# An antibody Fv against a bacterial gamma-butyrobetaine hydroxylase-like domain

The starting design was an antibody Fv that sat with loops from both chains against its target, a bacterial gamma-butyrobetaine hydroxylase-like N-terminal domain-containing protein. All structures and binding effects described here were computed, not measured.

Target sequence: MSQNSLFRPVKVQLLPESIIIQWDDGLISSYDHRYLRLNCRCAVCVGEWPSRREIDESTVPEDVYALEYTTVGQYALQFLWSDVHYTGIYTYELLRKLSTRT

Starting design: VH: QVQLVQSGAEVKKPGASVKVSCKGSGYNFEKLFIHWVRQAPGQRLEWIGEIFPKYDLKKYNQKFKGRVTLTVDISASTAYMELSSLRSEDTAVYYCARPPEDELLSTALEIWGQGTLVTVSS VL: DVVMTQSPLSLPVTPGEPASISCRSSQSLVDAIGTNQLNWYLQKPGQSPQLLIYGASNRASGVPDRFSGSGSGTDFTLKISRVEAEDVGVYYCMQMLYYPGTFGQGTKVEIK

Computed backbone of the complex, before any changes:
């Protein structure tokens, strides 16, 4: 859904307490580290269609945090998490949805 | 020139340990995973584990967990793989490898070391 | 563990002829954004493996355009449009989407 990803990050900060994204429309989103990690949509965490599942929260450390990030194309971020998890790709659309729900 | 240079061949007896080194040069050593892969004679390649130097993050193939230890010395730009309690079936060429520099979280292994032959015999 | 199955295991070829190698995974290798996380390597005699194809279909730097990768999900193919003498060796498919990373058995390509 590339048309719904019109908003792009202009700044991403991995702070000790949170992940901060400043968007090109002026919105500033703040994400708790573990909250964002629990919203990983990769196949390891949630399976594949049609057998998608909720992530097992017991597999994610209470103190997990993002160590690094990189951009994927023009439409997503990928994080390196402290539990050595990096298969998760967070589209800008998903990140915007997660911001409005919190 | 980007390269990974490994330590020389080793001959070990069963029950011993071996420590293979892998020196990276020509790139930002601390910001890329180093993977370890082995190949027994005539066999397929087998992934051993990975380490991210900057944070000392490690993941092991469960087959080797308990016998393998991955470490790094960032100041020397060198990764190490130590395999303990050696058996004859551990005879193999051991490789280090790293992903592409511009895709730091890639699963592809772009640059490989020359390999280190470890022979385990009585 | 994700099982990677290659066929054929031995592939004698005549120089100038095409070659095709199949790889099947026991699980889908499609990641969260639709990319097929399958890589191909060539190990020439006496050498370390070298990356040929990443993401199922992207040629690595310096790899000739006679090499191409295709496929999706669980079924992947490596093609060599015209085999040259320097292409001999063992070809491996590999995945690292799931831990542990796993390789296929290898396909030995040799000149006939």
């Amino acid at each position: 859904m590339s048309q719904n990803s019109l908003f792009r990050p202009v700044k991403v900060q991995l702070l000790p307490e949170s992940i901060i994204i400043q968007w090109d429309d002026g919105l500033i989103s703040s994400y708790d580290h573990r909250y964002l990690r629990l919203n990983c949509r990769c196949a390891v965490c949630v399976g594949e269609w049609p057998s998608r599942r909720e992530i097992d929260e017991s597999t994610v450390p209470e103190d997990v945090y993002a160590l690094e990030y990189t951009t994927v194309g023009q439409y997503a971020l990928q994080f390196l998490w402290s539990d050595v998890h990096y298969t998760g790709i967070y589209t800008y659309e998903l990140l915007r949805k997660l911001s409005t729900r919190t | 020139q980007v390269q990974l240079v490994q330590s020389g061949a080793e001959v070990k007896k069963p029950g011993a340990s071996v420590k293979v080194s892998c020196k990276g040069s020509g790139y930002n050593f601390e910001k890329l995973f180093i993977h370890w892969v082995r190949q027994a004679p005539g066999q397929r390649l087998e992934w051993i584990g990975e380490i991210f130097p900057k944070y000392d993050l490690k993941k092991y193939n469960q087959k080797f967990k308990g016998r393998v230890t991955l470490t790094v010395d960032i100041s020397a730009s060198t990764a190490y793989m130590e395999l303990s309690s050696l058996r004859s079936e551990d005879t193999a060429v051991y490789y280090c490898a790293r992903p592409p520099e511009d895709e730091l979280l890639s699963t592809a292994l772009e640059i490989w070391g020359q390999g280190t032959l470890v022979t385990v015999s009585s | 563990d994700v099982v990677m199955t290659q066929s054929p295991l031995s592939l004698p070829v005549t120089p100038g002829e095409p070659a095709s190698i199949s790889c099947r995974s026991s699980q889908s290798l499609v990641d969260a954004i639709g990319t097929n996380q399958l890589n191909w390597y060539l190990q020439k005699p006496g050498q370390s493996p070298q990356l040929l194809i990443y993401g199922a279909s992207n040629r690595a730097s310096g790899v000739p355009d006679r090499f191409s990768g295709s496929g999706s999900g669980t079924d992947f193919t490596l093609k060599i449009s015209r085999v040259e003498a320097e292409d001999v060796g063992v070809y491996y498919c590999m995945q690292m989407l799931y831990y542990p990373g796993t390789f296929g058995q290898g396909t030995k390509v040799e000149i006939k």

Numbering runs sequentially along each chain, without an antibody scheme. Binder residues are marked heavy or light, and all others belong to the target.

Heavy Phe33, Phe52, Leu57 and Leu105 gathered around Leu80, on a target strand. Nearby, heavy Glu50 hydrogen-bonded to Tyr86, heavy Lys54 formed a salt bridge with Glu68, and heavy Tyr55 hydrogen-bonded to Glu68 and the Leu67 backbone. Light Ile33 lay against Tyr75 and Ile89, light Leu97 against Thr87, and light Tyr98 against the helical residues Ala43 and Val44.

Each variant was compared with the reference, the best design up to that point.

## The heavy chain around Leu80

The predicted effect of heavy L57I/L105I was negative. In the reference, heavy Leu57 in CDR-H2 touched Leu67, Leu80 and Val84, while heavy Leu105 in CDR-H3 nestled among Thr70, Gln78, Phe79, Leu80 and Tyr86. Isoleucine branches closer to the backbone and may have fitted less well, but the variant could not be placed reliably, so its contacts were unknown.

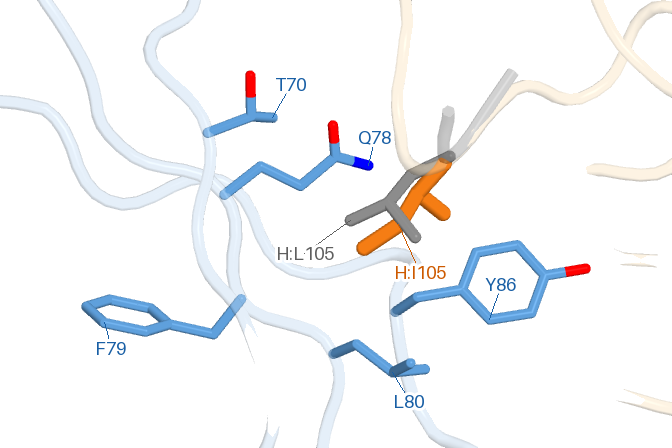
Heavy L105I near Gln78, Leu80 and Tyr86, with the old side chain gray, the new one orange and target residues blue. Only one of the repeated predictions is pictured each time, with dashes for its possible hydrogen bonds; the text follows the consensus of the predictions, so the two can differ.

Heavy F33L/L57I was expected to hurt as well. The ring of heavy Phe33 in CDR-H1 had covered Leu80, Val84 and Tyr86, a surface that leucine might span less fully. Again the modelled complex was uncertain, and the starting design remained the reference.

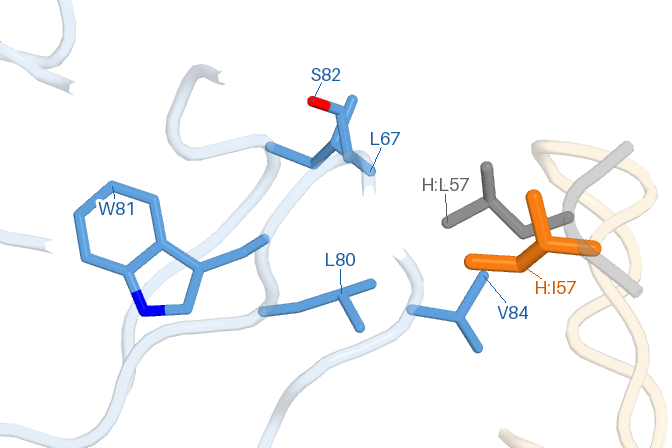
Heavy L57I near Leu67, Leu80 and Val84.

## The CDR3 loops and their neighbors

Light L97Y, in CDR-L3, had a large positive predicted effect. Leucine had reached only Thr87, whereas tyrosine kept that contact, leaned against Ala43 and hydrogen-bonded to its backbone. The longer, polar-tipped side chain probably helped by bridging the target's loop and helix. This variant became the reference.

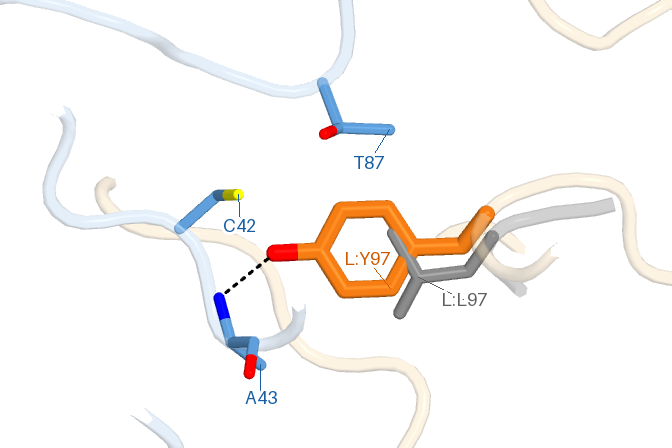
Light L97Y beside Cys42, Ala43 and Thr87.

Combining heavy L105F with light Y97L was expected to hurt greatly. Heavy Phe105 met the same residues as the leucine it replaced, while light Leu97 lost both the contact and the hydrogen bond with Ala43. Undoing the previous gain plausibly explained the result, leaving the phenylalanine's own effect unresolved. Neither mutation was kept.

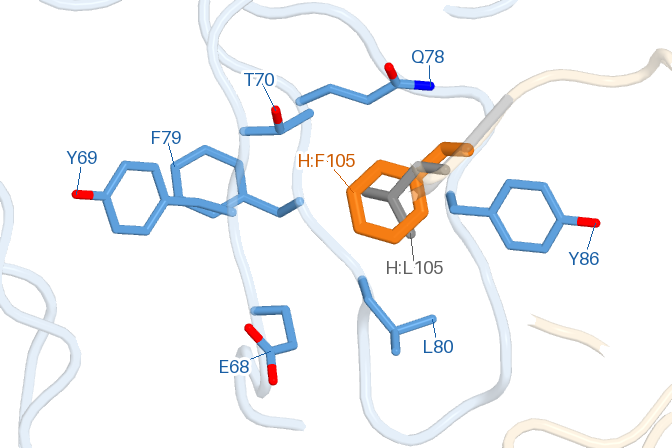
Heavy L105F among Thr70, Gln78, Phe79, Leu80 and Tyr86.

For light S28G/Y98F, the predicted effect was positive, and both mutations were carried forward. Light Tyr98 had touched only Val44 in the reference, but phenylalanine reached Ala43 too, suggesting that this nonpolar patch suited a ring without a hydroxyl. In CDR-L1, light Ser28 had hydrogen-bonded to Glu48, and glycine did so through its backbone. Either mutation could have supplied the gain.

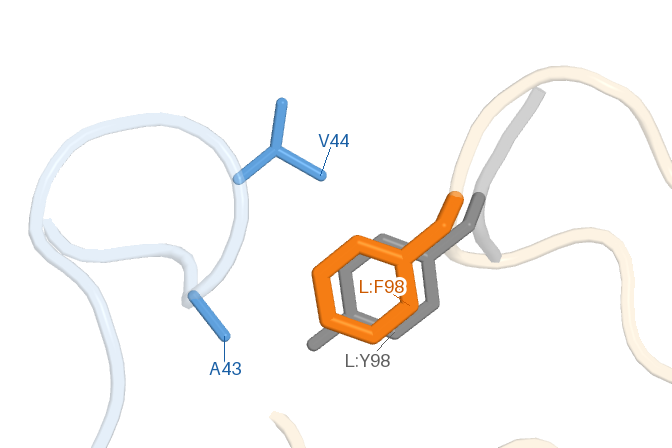
Light Y98F beside Ala43 and Val44.

## CDR-H2 and CDR-L1 at the target's loops

Heavy E50F was expected to hurt and was not kept. Phenylalanine touched Val84 and Tyr86 but could not replace the glutamate's hydrogen bond to Tyr86. Although light Tyr99 gained contact with Tyr86, heavy Phe33 lost Val84 and Tyr86, and heavy Leu105 lost a backbone hydrogen bond to Gln78. The ring seemed to unsettle its neighbors as well as remove a polar partner.

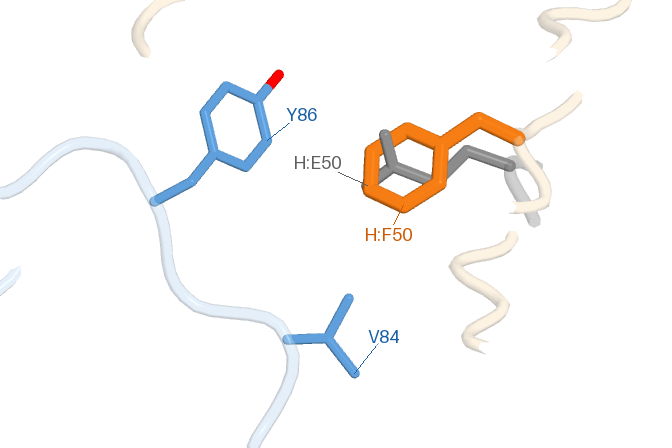
Heavy E50F beside Val84 and Tyr86.

Heavy L57H with light A32L had a strongly negative predicted effect. Heavy Leu57 had rested against Leu67, Leu80, Ser82 and Val84, and light Ala32 against Arg41. Histidine may have been too polar for the mostly hydrophobic patch, or leucine too bulky beside Arg41, but no dependable structure emerged to tell. The reference stood.

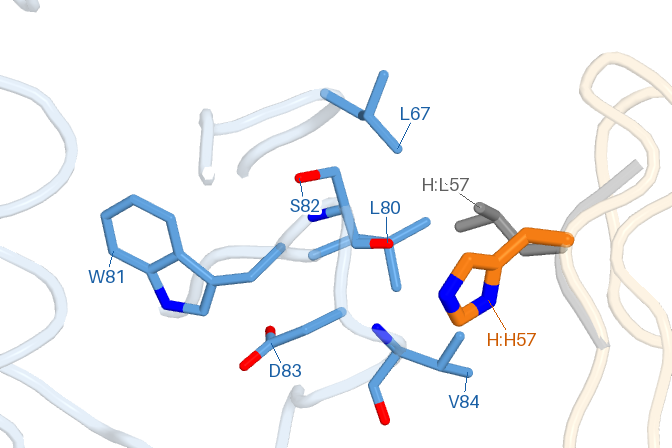
Heavy L57H, overlaid on the reference's pose, near Leu67, Leu80, Ser82 and Val84.

Heavy L104P together with light V30L was expected to help, and this variant became the reference. Neither original residue had touched the target consistently. Heavy Pro104 now grazed Thr70, and light Leu30 brushed Ala43 and Glu48. Such faint contacts hardly explained the gain, though proline may have steadied CDR-H3 by restricting its backbone.

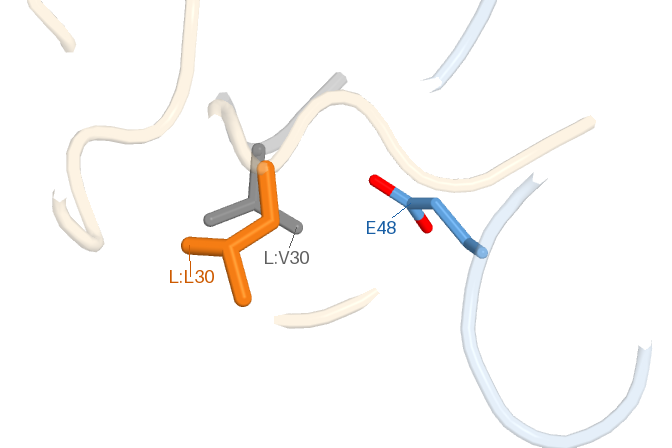
Light V30L near Glu48.

## Aromatic side chains at the strands and helix

The predicted effect of heavy H35F/Y55K was negative, so the reference was retained. Heavy position 35 only skimmed Tyr86 with either side chain. Heavy Lys55 still touched Leu67 but lost the tyrosine's contact with Glu68 and its hydrogen bonds to Glu68 and the Leu67 backbone. Heavy Phe52 picked up Glu68, while heavy Leu57 lost Val84. Lysine formed no compensating salt bridge, a reminder that opposite charges also need suitable geometry.

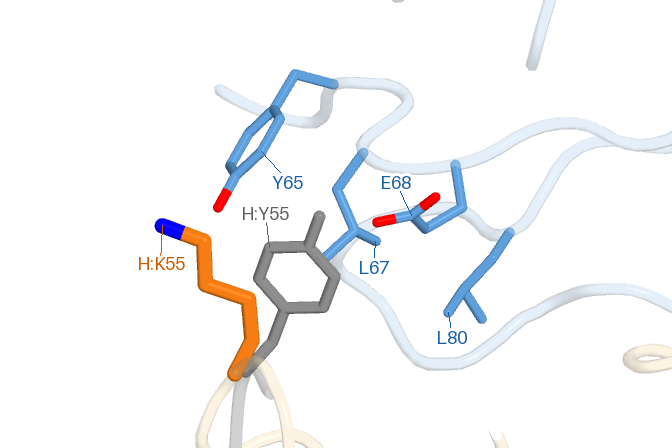
Heavy Y55K near Leu67 and Glu68.

Heavy Y55L/L57W was expected to hurt severely and was set aside. Leucine lacks the hydroxyl that heavy Tyr55 could offer Leu67 and Glu68, and tryptophan may have crowded the space heavy Leu57 filled beside Leu80 and Val84. These remained inferences, because the variant's position on the target was uncertain.

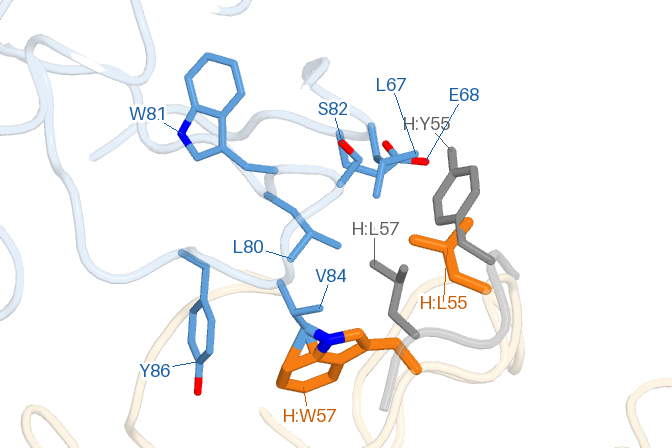
Heavy Y55L/L57W near Leu67, Glu68, Leu80 and Val84.

For heavy F52L with light Y97A, the predicted effect was strongly negative, and neither was kept. Light Tyr97 had contacted Cys42, Ala43 and Thr87 and hydrogen-bonded to the Ala43 backbone, whereas alanine merely grazed Val44 and Thr87. Heavy Leu52 retained little of the phenylalanine's contact with Leu80, although heavy Tyr55 now reached that residue. Both smaller side chains probably left useful surface uncovered.

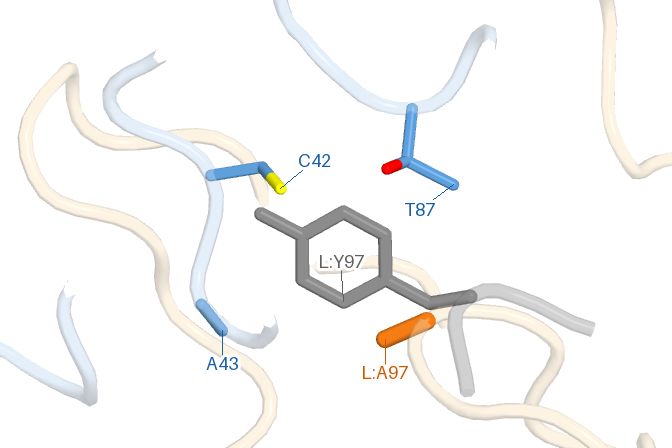
Light Y97A beside Cys42, Ala43 and Thr87.

Heavy Y55D paired with light Y99M was expected to hurt, leaving the reference unchanged. Heavy Asp55 stayed against Leu67 but lost the tyrosine's hydrogen bonds and put a negative charge near Glu68. Light Met99 settled against Tyr86, where tyrosine had only brushed Val84 and Tyr86, and heavy Phe52 gained Glu68. The lost bonds and charge repulsion may have outweighed those additions.

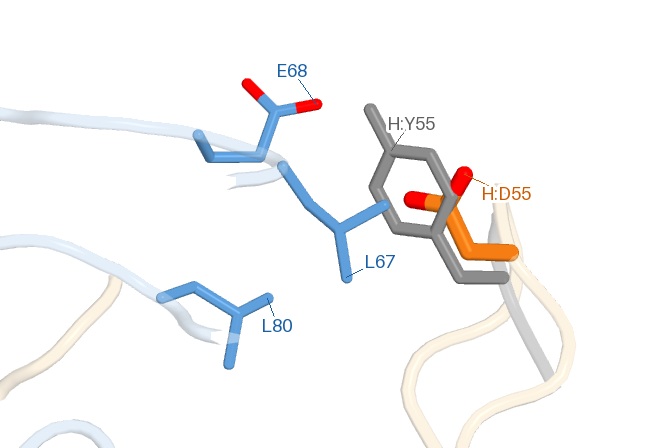
Heavy Y55D near Leu67, Glu68 and Leu80.

Heavy K59R with light Y97N gave a negative predicted effect and was not adopted. Heavy Arg59 kept the lysine's contact with Val84 and added hydrogen bonds to the Asp83 and Val84 backbones. Light Leu30 and Ala32 gained backbone-to-backbone bonds with Trp49 and Arg41, respectively, and light Ile33 reached Thr91. Light Asn97, however, lost the Ala43 hydrogen bond and only skimmed Ala43, Val44 and Thr87. A short polar side chain apparently could not stand in for tyrosine.

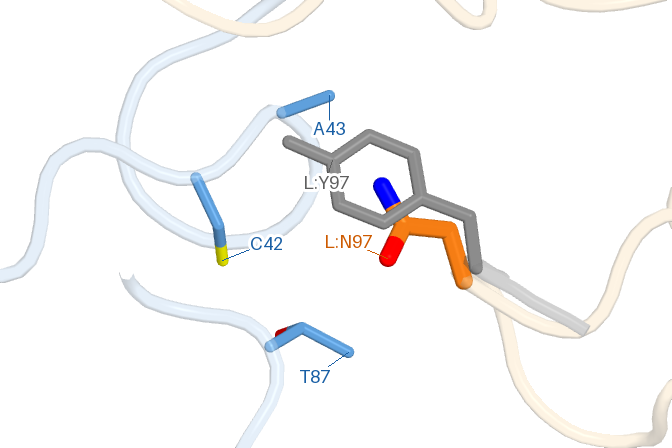
Light Y97N beside Cys42, Ala43 and Thr87.

## Around Val84, Arg41 and Glu48

The variant carrying heavy L57N and light A32I was expected to hurt greatly and was dropped. Heavy Asn57 traded the leucine's contacts with Leu67, Leu80 and Val84 for a hydrogen bond to the Ser82 backbone. Light Ile32 kept the alanine's contact with Arg41 and added Ile89. Lost hydrophobic packing was the likelier cause, although the mutations were not separated.

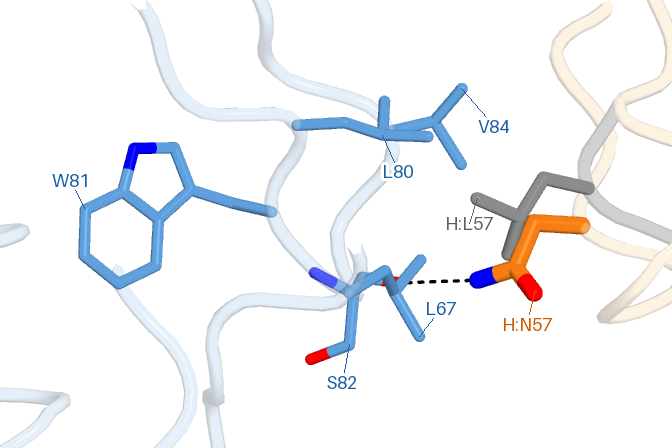
Heavy L57N near Leu67, Leu80, Ser82 and Val84.

With heavy K59Y and light A32L, the predicted effect was negative, and the reference stayed. Heavy Tyr59 still met Val84, and light Leu32 still met Arg41. Heavy Leu57 also gained Ser82, and light Tyr99 hydrogen-bonded to the Val84 backbone. The contacts did not explain this outcome.

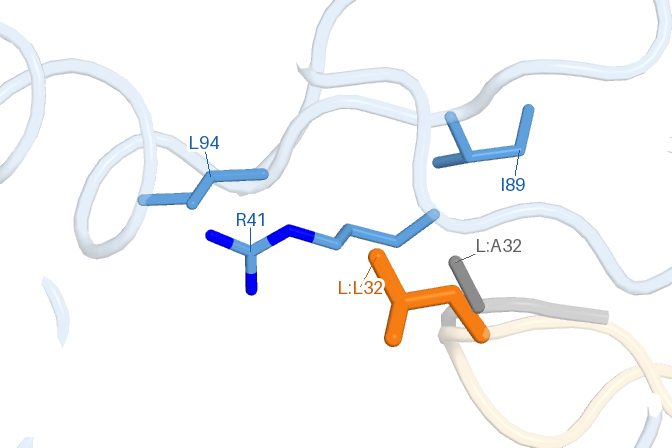
Light A32L near Arg41, Ile89 and Leu94.

Light G28E/Y99S was expected to help and became the reference. Light Glu28 lay against Glu48, which glycine had scarcely reached, bringing like charges together. Light Ser99 gave up the tyrosine's faint contacts with Val84 and Tyr86. Neither local change offered a clear explanation, but heavy Phe52 gained Glu68 and heavy Lys59 hydrogen-bonded to the Val84 backbone, so the benefit may have been indirect.

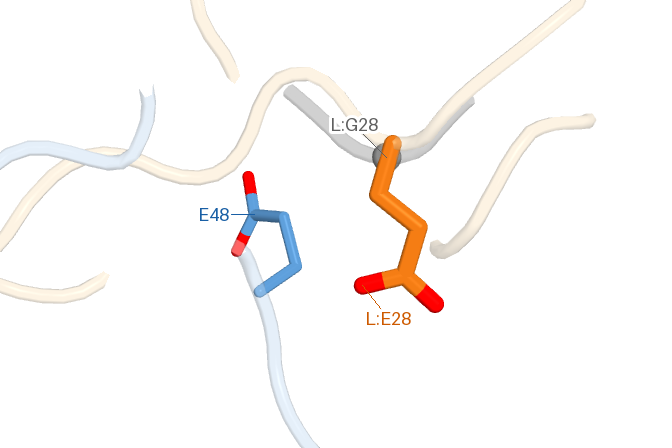
Light G28E beside Glu48.

## The whole interface

That variant was the best overall, with a confidently modelled interface and a large positive predicted effect relative to the start. It differed from the starting design by heavy L104P and light S28E/V30L/L97Y/Y98F/Y99S.

Final design: VH: QVQLVQSGAEVKKPGASVKVSCKGSGYNFEKLFIHWVRQAPGQRLEWIGEIFPKYDLKKYNQKFKGRVTLTVDISASTAYMELSSLRSEDTAVYYCARPPEDEPLSTALEIWGQGTLVTVSS VL: DVVMTQSPLSLPVTPGEPASISCRSSQELLDAIGTNQLNWYLQKPGQSPQLLIYGASNRASGVPDRFSGSGSGTDFTLKISRVEAEDVGVYYCMQMYFSPGTFGQGTKVEIK

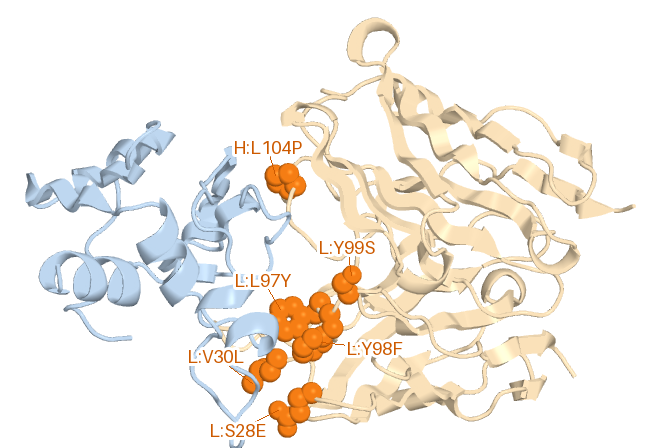
The final complex, with the target pale blue, the binder pale orange and side chains that differ from the start as orange spheres.

The predictions favored a hydrophobic cluster around Leu80, built from phenylalanines at heavy 33 and 52 and leucines at heavy 57 and 105. Around it they favored well-placed polar partners: heavy Glu50 for Tyr86, and heavy Tyr55 for the Leu67 backbone and Glu68, which also formed salt bridges with heavy Lys31 and Lys54 in the final model. The clearest preference was for tyrosine at light 97, spanning Cys42, Ala43 and Thr87 and bonding to the Ala43 backbone. Light Phe98 against the helix, like the other retained mutations, was supported only as part of a pair.

The predictions argued most directly against shortening light 97 or putting phenylalanine at heavy 50. Paired mutations also cautioned against charged or aliphatic replacements for heavy Tyr55, polar, bulky or beta-branched replacements for heavy Leu57, and larger side chains at light 32. Extra contacts elsewhere did not make up for losing those at the central positions.